Student: What surface of the target, the bacterial Group-specific protein, does this antibody Fv cover?

The target sequence is: MKTLLKEHREWLNERKALLKSMEVNKNIYSVEDILISFMEFYHNVCNWYNTYQLPIIEIFQIEGSFYQSLRHDSSALLELYRRLLDFISEYNFNEPIEYVAVIDKRRVLVEEFANGEIKILKEIS

The starting design is: VH: QVQLVQSGAEVKKPGASVKVSCKAFGYTFTNYGIHWVRQAPGQGLEWVGWISPKFGVTRYAQKFQGRVTMTRDTSISTAYMELSRLRSDDTAVYYCARLLLPSTYAFKSWGQGTMVTVSS VL: DIQMTQSPSSVSASVGDRVTIACQASQYIDIFLNWYQQRPGKAPQLLIYKEDLLISGVPSRFSGSGSGTDFTLTINSLQPEDFATYYCQQSQGFPFTFGGGTKLEIK

This is the structural model for those sequences.
Amino acid sequence: MKTLLKEHREWLNERKALLKSMEVNKNIYSVEDILISFMEFYHNVCNWYNTYQLPIIEIFQIEGSFYQSLRHDSSALLELYRRLLDFISEYNFNEPIEYVAVIDKRRVLVEEFANGEIKILKEIS
Amino acid sequence: QVQLVQSGAEVKKPGASVKVSCKAFGYTFTNYGIHWVRQAPGQGLEWVGWISPKFGVTRYAQKFQGRVTMTRDTSISTAYMELSRLRSDDTAVYYCARLLLPSTYAFKSWGQGTMVTVSS
Amino acid sequence: DIQMTQSPSSVSASVGDRVTIACQASQYIDIFLNWYQQRPGKAPQLLIYKEDLLISGVPSRFSGSGSGTDFTLTINSLQPEDFATYYCQQSQGFPFTFGGGTKLEIK
Repeated sequence: MKTLLKEHREWLNERKALLKSMEVNKNIYSVEDILISFMEFYHNVCNWYNTYQLPIIEIFQIEGSFYQSLRHDSSALLELYRRLLDFISEYNFNEPIEYVAVIDKRRVLVEEFANGEIKILKEIS
Repeated sequence: QVQLVQSGAEVKKPGASVKVSCKAFGYTFTNYGIHWVRQAPGQGLEWVGWISPKFGVTRYAQKFQGRVTMTRDTSISTAYMELSRLRSDDTAVYYCARLLLPSTYAFKSWGQGTMVTVSS
Repeated sequence: DIQMTQSPSSVSASVGDRVTIACQASQYIDIFLNWYQQRPGKAPQLLIYKEDLLISGVPSRFSGSGSGTDFTLTINSLQPEDFATYYCQQSQGFPFTFGGGTKLEIK
């Protein structure tokens, strides 16, 4: 079973690899390719962080919204993308987090530890 | 043991500003947000806002937008709340508080409170 | 903003009684409801979080129940140290909001 923190870390690592590929192989990627990748990154982080009430979302949203003025500039878009990815990667998930999950069609409150272990605290009707 | 120690009581005139400090002990300061909650004499509790000490990111209740500034100095594990253009209805005890867990919004640890009195 | 309405505003009870305090949210807040005790001149103390999870060190005579919009704090076998003011607080969304409080007085 994928947990929230494990899923988030795996997804961020995928984004780091993709961004590195675009930075190194810039003659392969159009500005549109970079923009699509950035928008997917930006909106997914916003959705995740809003859903779980994570504290850094407002700054991420403000900083990220500048992509609209950069949509024709590959170099500037990559720079914004790198800056925001580094910013969100510094967010510390070393402490446990608690969230509502659906496991086997049951709503449960879980506590997820940094090592990927989960503890079901209770079932929610 | 987690402890939050706040600065002493303040008496201010309307229109002035106040800056309350909250020094953290017994945990890694940058791992937990610091929230501010106030309580007017004989009244209930009102959330003012919070700061992430690691990132300096803030969020304020709408009624305080434009008058409150929350900052921190990570080198001394201290958070600050500054409230400007004080009015008599800002008279309250101001508490800093820390969450139970970084993403669990229940206030487990509280400072002792700082009485701010605004009178002419 | 989500308004939290507590009732009653005060209650008088005897040692050994069962006391029930109600809290209602103006919109759905799932299980994201916390309870605090505040003694005169002291900071609030967290009793229960996420509707019914008891904080370590809090006596088992305290319990929470409810979900959605209607929540209850119950104190079984009231003790002298339990007279205080009790607050509910929603953590579903910013700004976090508290109920108006319930003052528990011992007869």

Tutor: It spans a helical patch around P55 and E58, loop residues Q53 and E95, and strands carrying E98, R107 and K122. HC and LC mark the antibody's heavy and light chains, each numbered sequentially, and unmarked residues are the target's. All structures and outcomes here are predicted by computer, with no binding measured.

Student: What happens with HC Y to W at position 105 and LC S to E at position 91?

Tutor: This step is predicted to be deleterious. In the starting design, HC Y105 and the backbone of LC S91 both hydrogen-bond to Q53. The variant cannot be placed reliably, so crowding there by a larger ring and a new charge is only a guess.

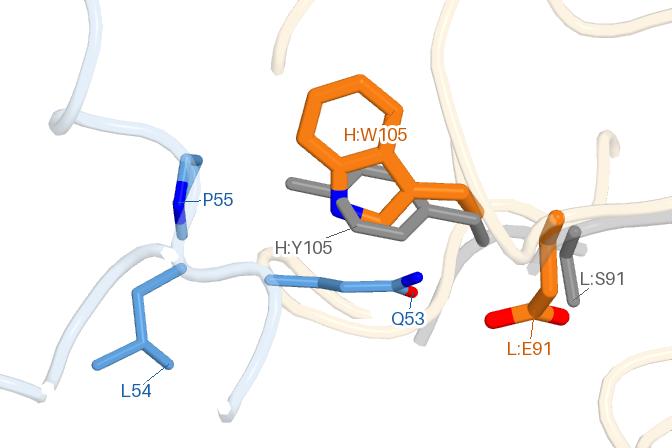
HC Y to W at position 105 and LC S to E at position 91 beside Q53, with old side chains gray, new ones orange and target residues blue. Only one of the repeated predictions is pictured each time, with dashes for its possible hydrogen bonds; the text goes by what most predictions agree on, which may be fewer bonds.

Student: And HC L to M at position 101 with HC Y to N at position 105?

Tutor: The prediction is again deleterious, so the start remains the working design. HC L101 rests against E98, and HC Y105 against Q53. The small amide may cover Q53 poorly, but there is no dependable model of the new contacts.

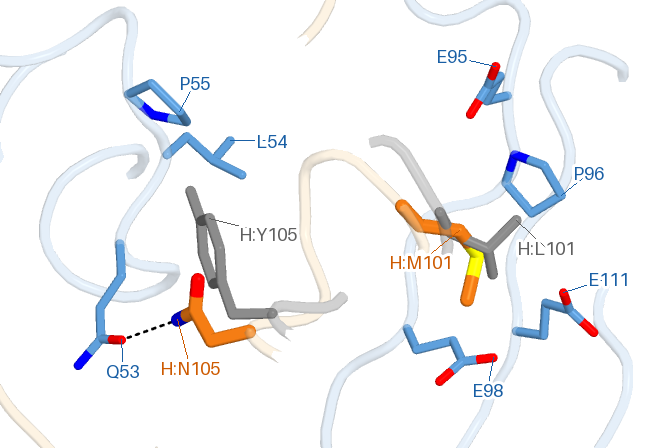
HC L to M at position 101 and Y to N at position 105, with Q53 and E98.

Student: How about HC L to H at position 101 and LC K to R at position 50?

Tutor: That pair is predicted to be deleterious too. It puts a polar ring where HC L101 meets E98, and a broader charged group where LC K50 lies against L109. With the resulting binding geometry uncertain, neither can be singled out.

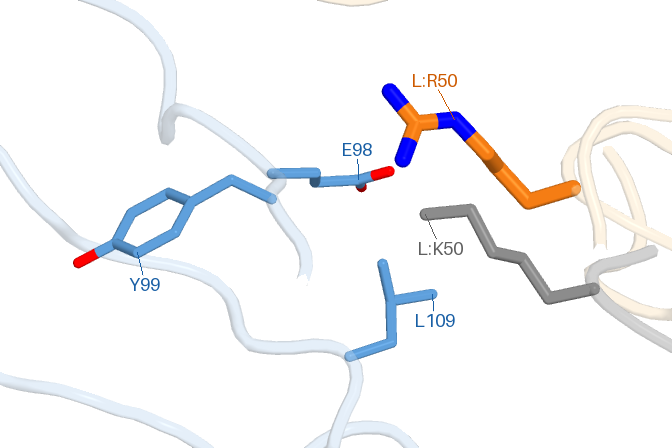
LC K to R at position 50, near E98 and L109.

Student: What comes of HC S to N at position 103 and LC F to K at position 94?

Tutor: They are predicted to be beneficial, and both enter the working design. HC S103 simply touches I97, whereas HC N103 also hydrogen-bonds to the backbones of Y52 and E98, as suits a longer side chain whose amide can both donate and accept. LC F94 has no steady partner, but LC K94 forms a salt bridge with E58. Elsewhere, HC N31 gains a hydrogen bond to E95. Either replacement could account for the benefit.

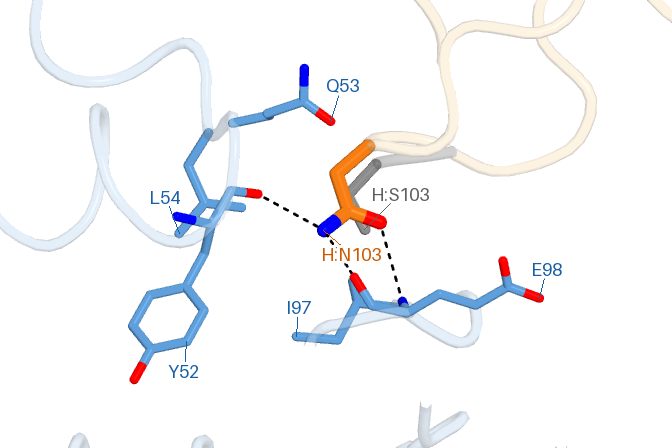
HC S to N at position 103, among Y52, I97 and E98.

Student: Suppose we take HC N to D at position 103, HC T to I at position 104 and LC S to R at position 91?

Tutor: The predicted effect is strongly deleterious. No trustworthy arrangement emerges, but chemistry suggests a cost around E98. HC D103 lacks the amide's hydrogen-bond donor and would bring negative charge near that acid, while HC I104 lacks the hydroxyl that bonds to it. LC R91 also adds bulk beside Q53.

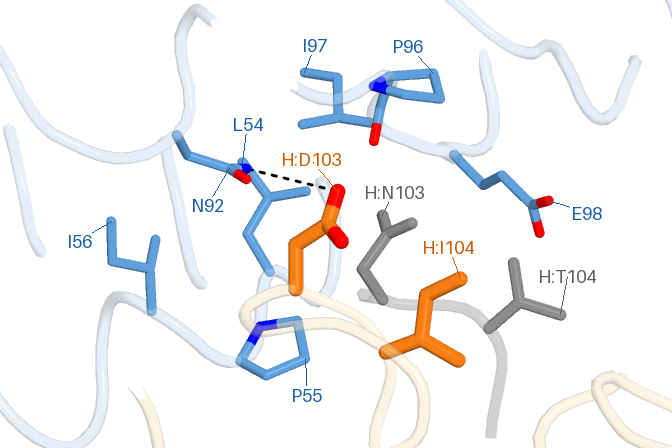
HC N to D at position 103 and T to I at position 104, near I97 and E98.

Student: What about HC N to Y at position 103, LC F to D at position 32 and LC K to N at position 94?

Tutor: This combination is predicted to be deleterious. HC Y103 reaches L54, P55, F93 and I97 and hydrogen-bonds to Y91, but gives up the backbone bonds. LC N94 loses the E58 salt bridge, LC D32 loses a faint touch on Q53, and HC N31 lets go of E95. The added packing apparently cannot repay the lost polar contacts.

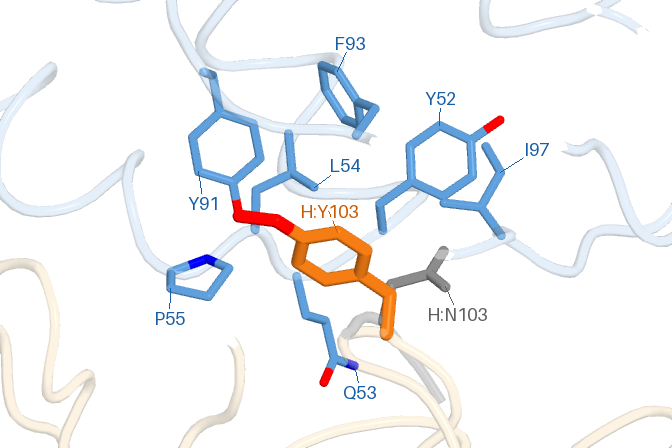
HC N to Y at position 103, with L54, P55, Y91, F93 and I97.

Student: And HC S to I at position 52, HC L to R at position 101 and LC K to F at position 94?

Tutor: Together they are predicted to be beneficial, and all are carried forward. HC I52 lays a hydrophobic side chain against P55, where serine makes no lasting contact. HC L101 only touches P96, E98 and E111, while HC R101 forms salt bridges with both acids. These gains seem to outweigh losing the bridge from LC K94 to E58 and the hydrogen bonds from LC Y49 and LC S91.

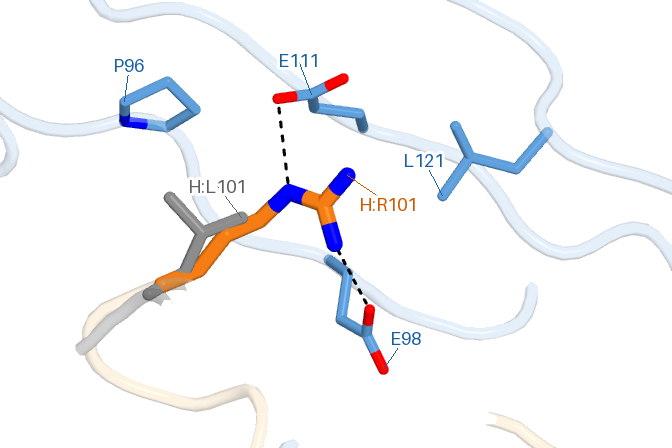
HC L to R at position 101, with P96, E98 and E111.

Student: How do HC F to E at position 55 and HC T to V at position 104 fare?

Tutor: They are predicted to be neutral, leaving the working design unchanged. HC F55 contacts I56 and F87, whereas HC E55 leans on I59. Valine is shaped like threonine without the hydroxyl, so HC V104 still touches E98 but loses the hydrogen bond. LC Y49 regains its own bond to E98, which may compensate.

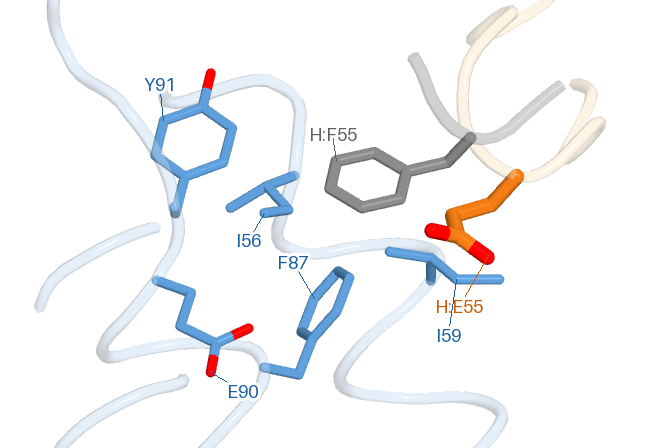
HC F to E at position 55, near I56, I59 and F87.

Student: What follows from HC K to L at position 54, HC Y to F at position 105 and LC Y to N at position 49?

Tutor: A strongly deleterious effect is predicted. HC L54 still touches E90 and HC F105 still touches Q53, but each loses a hydrogen bond to that residue's backbone. LC N49 bonds to E98, which the tyrosine only grazes in the working design. The backbone bonds may be what matters, though no replacement is tested alone.

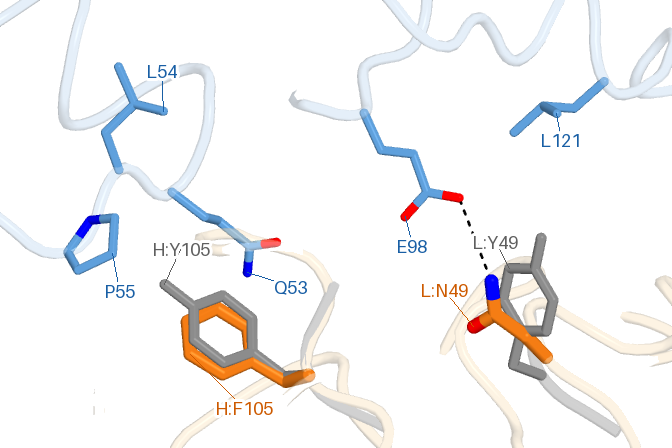
HC Y to F at position 105 and LC Y to N at position 49, with Q53 and E98.

Student: What of HC N to S at position 103 with LC L to R at position 53?

Tutor: This is also predicted to be strongly deleterious. Serine is probably too short to link the Y52 and E98 backbones as HC N103 does. LC L53 sits against L121 and K122, where arginine could meet charge repulsion. Both ideas are inferences, since the variant's placement is unresolved.

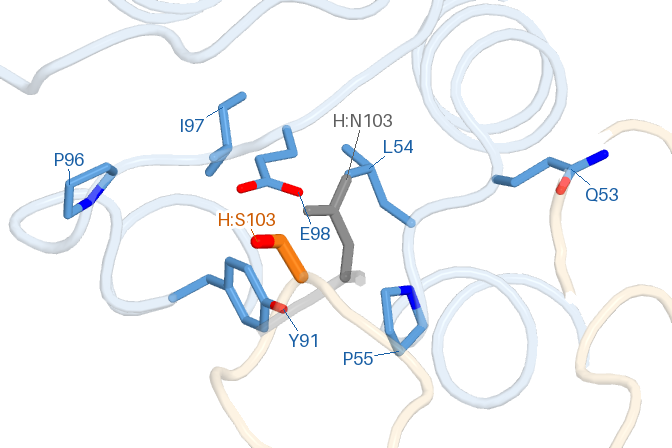
HC N to S at position 103, near L54, I97 and E98.

Student: And HC F to E at position 55, HC R to L at position 101, HC T to V at position 104 and LC F to K at position 94?

Tutor: The set is predicted to be beneficial and becomes the working design. HC E55 and HC V104 again touch I59 and E98. HC L101 trades arginine's salt bridges for packing against P96, E98 and E111. LC K94 restores the E58 bridge, while HC W50 and HC I52 gain contact with E58.

Since the replacements at HC 55 and 104 are neutral as a pair, the other two appear to tip the balance in this background. Both leucine and arginine at HC 101 occur in beneficial steps, so the preference there may depend on context.

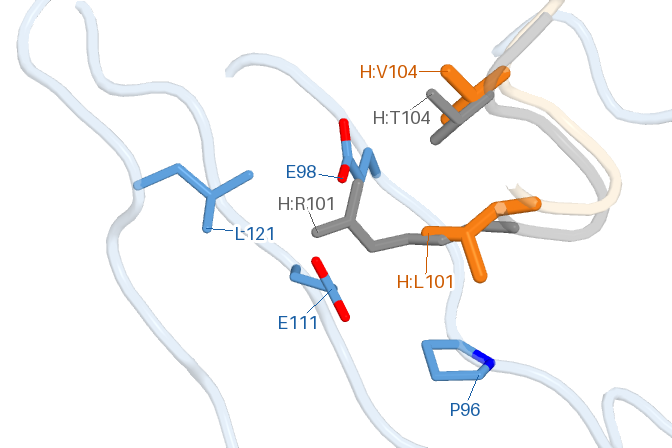
HC R to L at position 101 and T to V at position 104, with P96, E98 and E111.

Student: What do LC F to L at position 32 and LC E to Y at position 51 do?

Tutor: The prediction is neutral, and neither is kept. Either residue at LC 32 only brushes Q53. LC Y51 exchanges a salt bridge with K122 for a glancing contact, perhaps tolerated because LC D52 also pairs with that lysine.

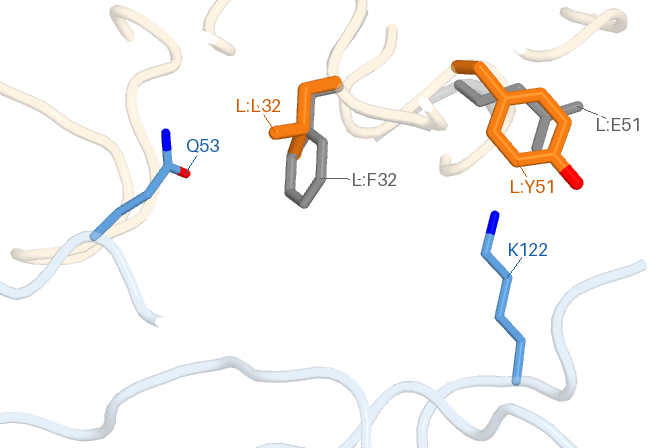
LC F to L at position 32 and E to Y at position 51, with Q53 and K122.

Student: How about HC N to Y at position 31 and HC Y to R at position 32?

Tutor: These are predicted to be deleterious. Both original residues touch E95 and hydrogen-bond to it. HC R32 makes a salt bridge there, but HC Y31 finds no stable contact, suggesting that one charged partner does not make up for two well-placed neutral ones.

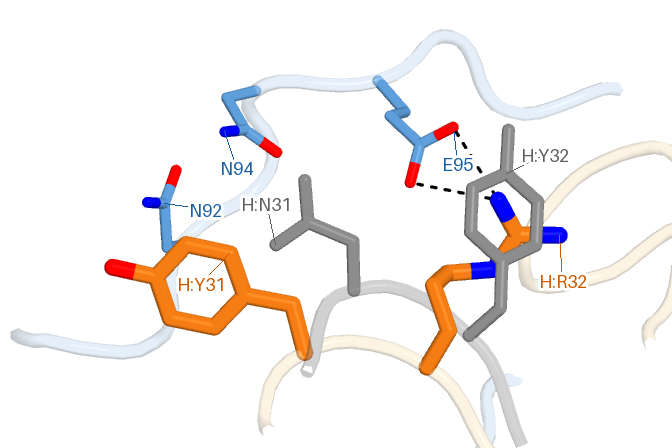
HC N to Y at position 31 and Y to R at position 32, beside E95.

Student: And LC D to A at position 30, LC F to S at position 32 and LC D to P at position 52?

Tutor: That step is predicted to be strongly deleterious. LC A30 loses the salt bridge to R107, LC P52 loses the one to K122, and LC S32 no longer brushes Q53. Packing of LC I31 on I124 and LC K50 on L109 also disappears. Removing both acids probably hurts, and proline may distort its loop.

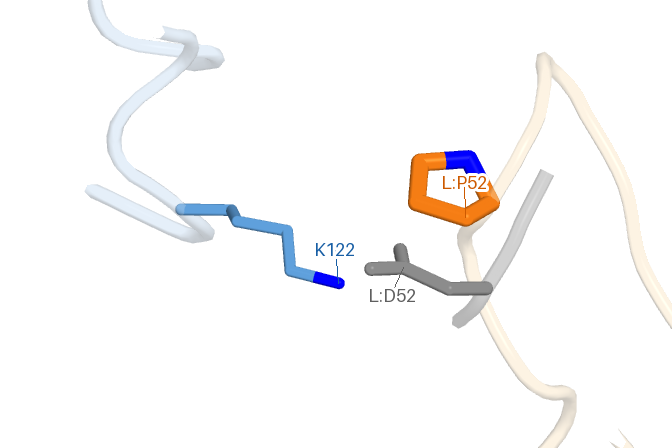
LC D to P at position 52, beside K122.

Student: Which design ranks highest overall?

Tutor: The working design from the eleventh step, which is predicted to be far better than the start. It differs in carrying HC I52, HC E55, HC N103, HC V104 and LC K94.

Its sequence is: VH: QVQLVQSGAEVKKPGASVKVSCKAFGYTFTNYGIHWVRQAPGQGLEWVGWIIPKEGVTRYAQKFQGRVTMTRDTSISTAYMELSRLRSDDTAVYYCARLLLPNVYAFKSWGQGTMVTVSS VL: DIQMTQSPSSVSASVGDRVTIACQASQYIDIFLNWYQQRPGKAPQLLIYKEDLLISGVPSRFSGSGSGTDFTLTINSLQPEDFATYYCQQSQGKPFTFGGGTKLEIK

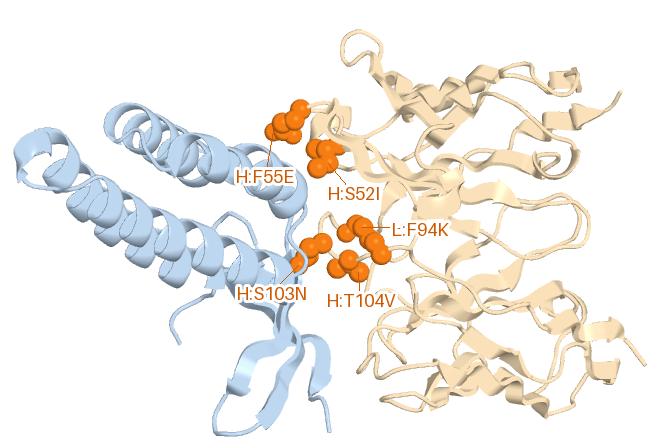
The whole final complex, with the target pale blue, the binder pale orange and side chains that differ from the start as orange spheres.

Student: So what does this target want from a binder?

Tutor: The predictions favor neutral polar side chains that reach its backbone: an amide at HC 103 for Y52 and E98, and tyrosine at HC 105 for Q53. HC N31 and HC Y32 supply hydrogen bonds to E95. Complementary charges surround these, with HC R59 and LC K94 facing E58, LC D30 facing R107, and LC D52 facing K122. Hydrophobic HC W50 and HC I52 cover the helix, while HC L101 and HC V104 lie against E98.

Because the replacements come in groups, individual roles remain inferences. Still, the predictions argue against small, acidic or aromatic residues at HC 103, against replacing HC Y105 or the pair holding E95, and against stripping the acids from LC 30 and LC 52 together.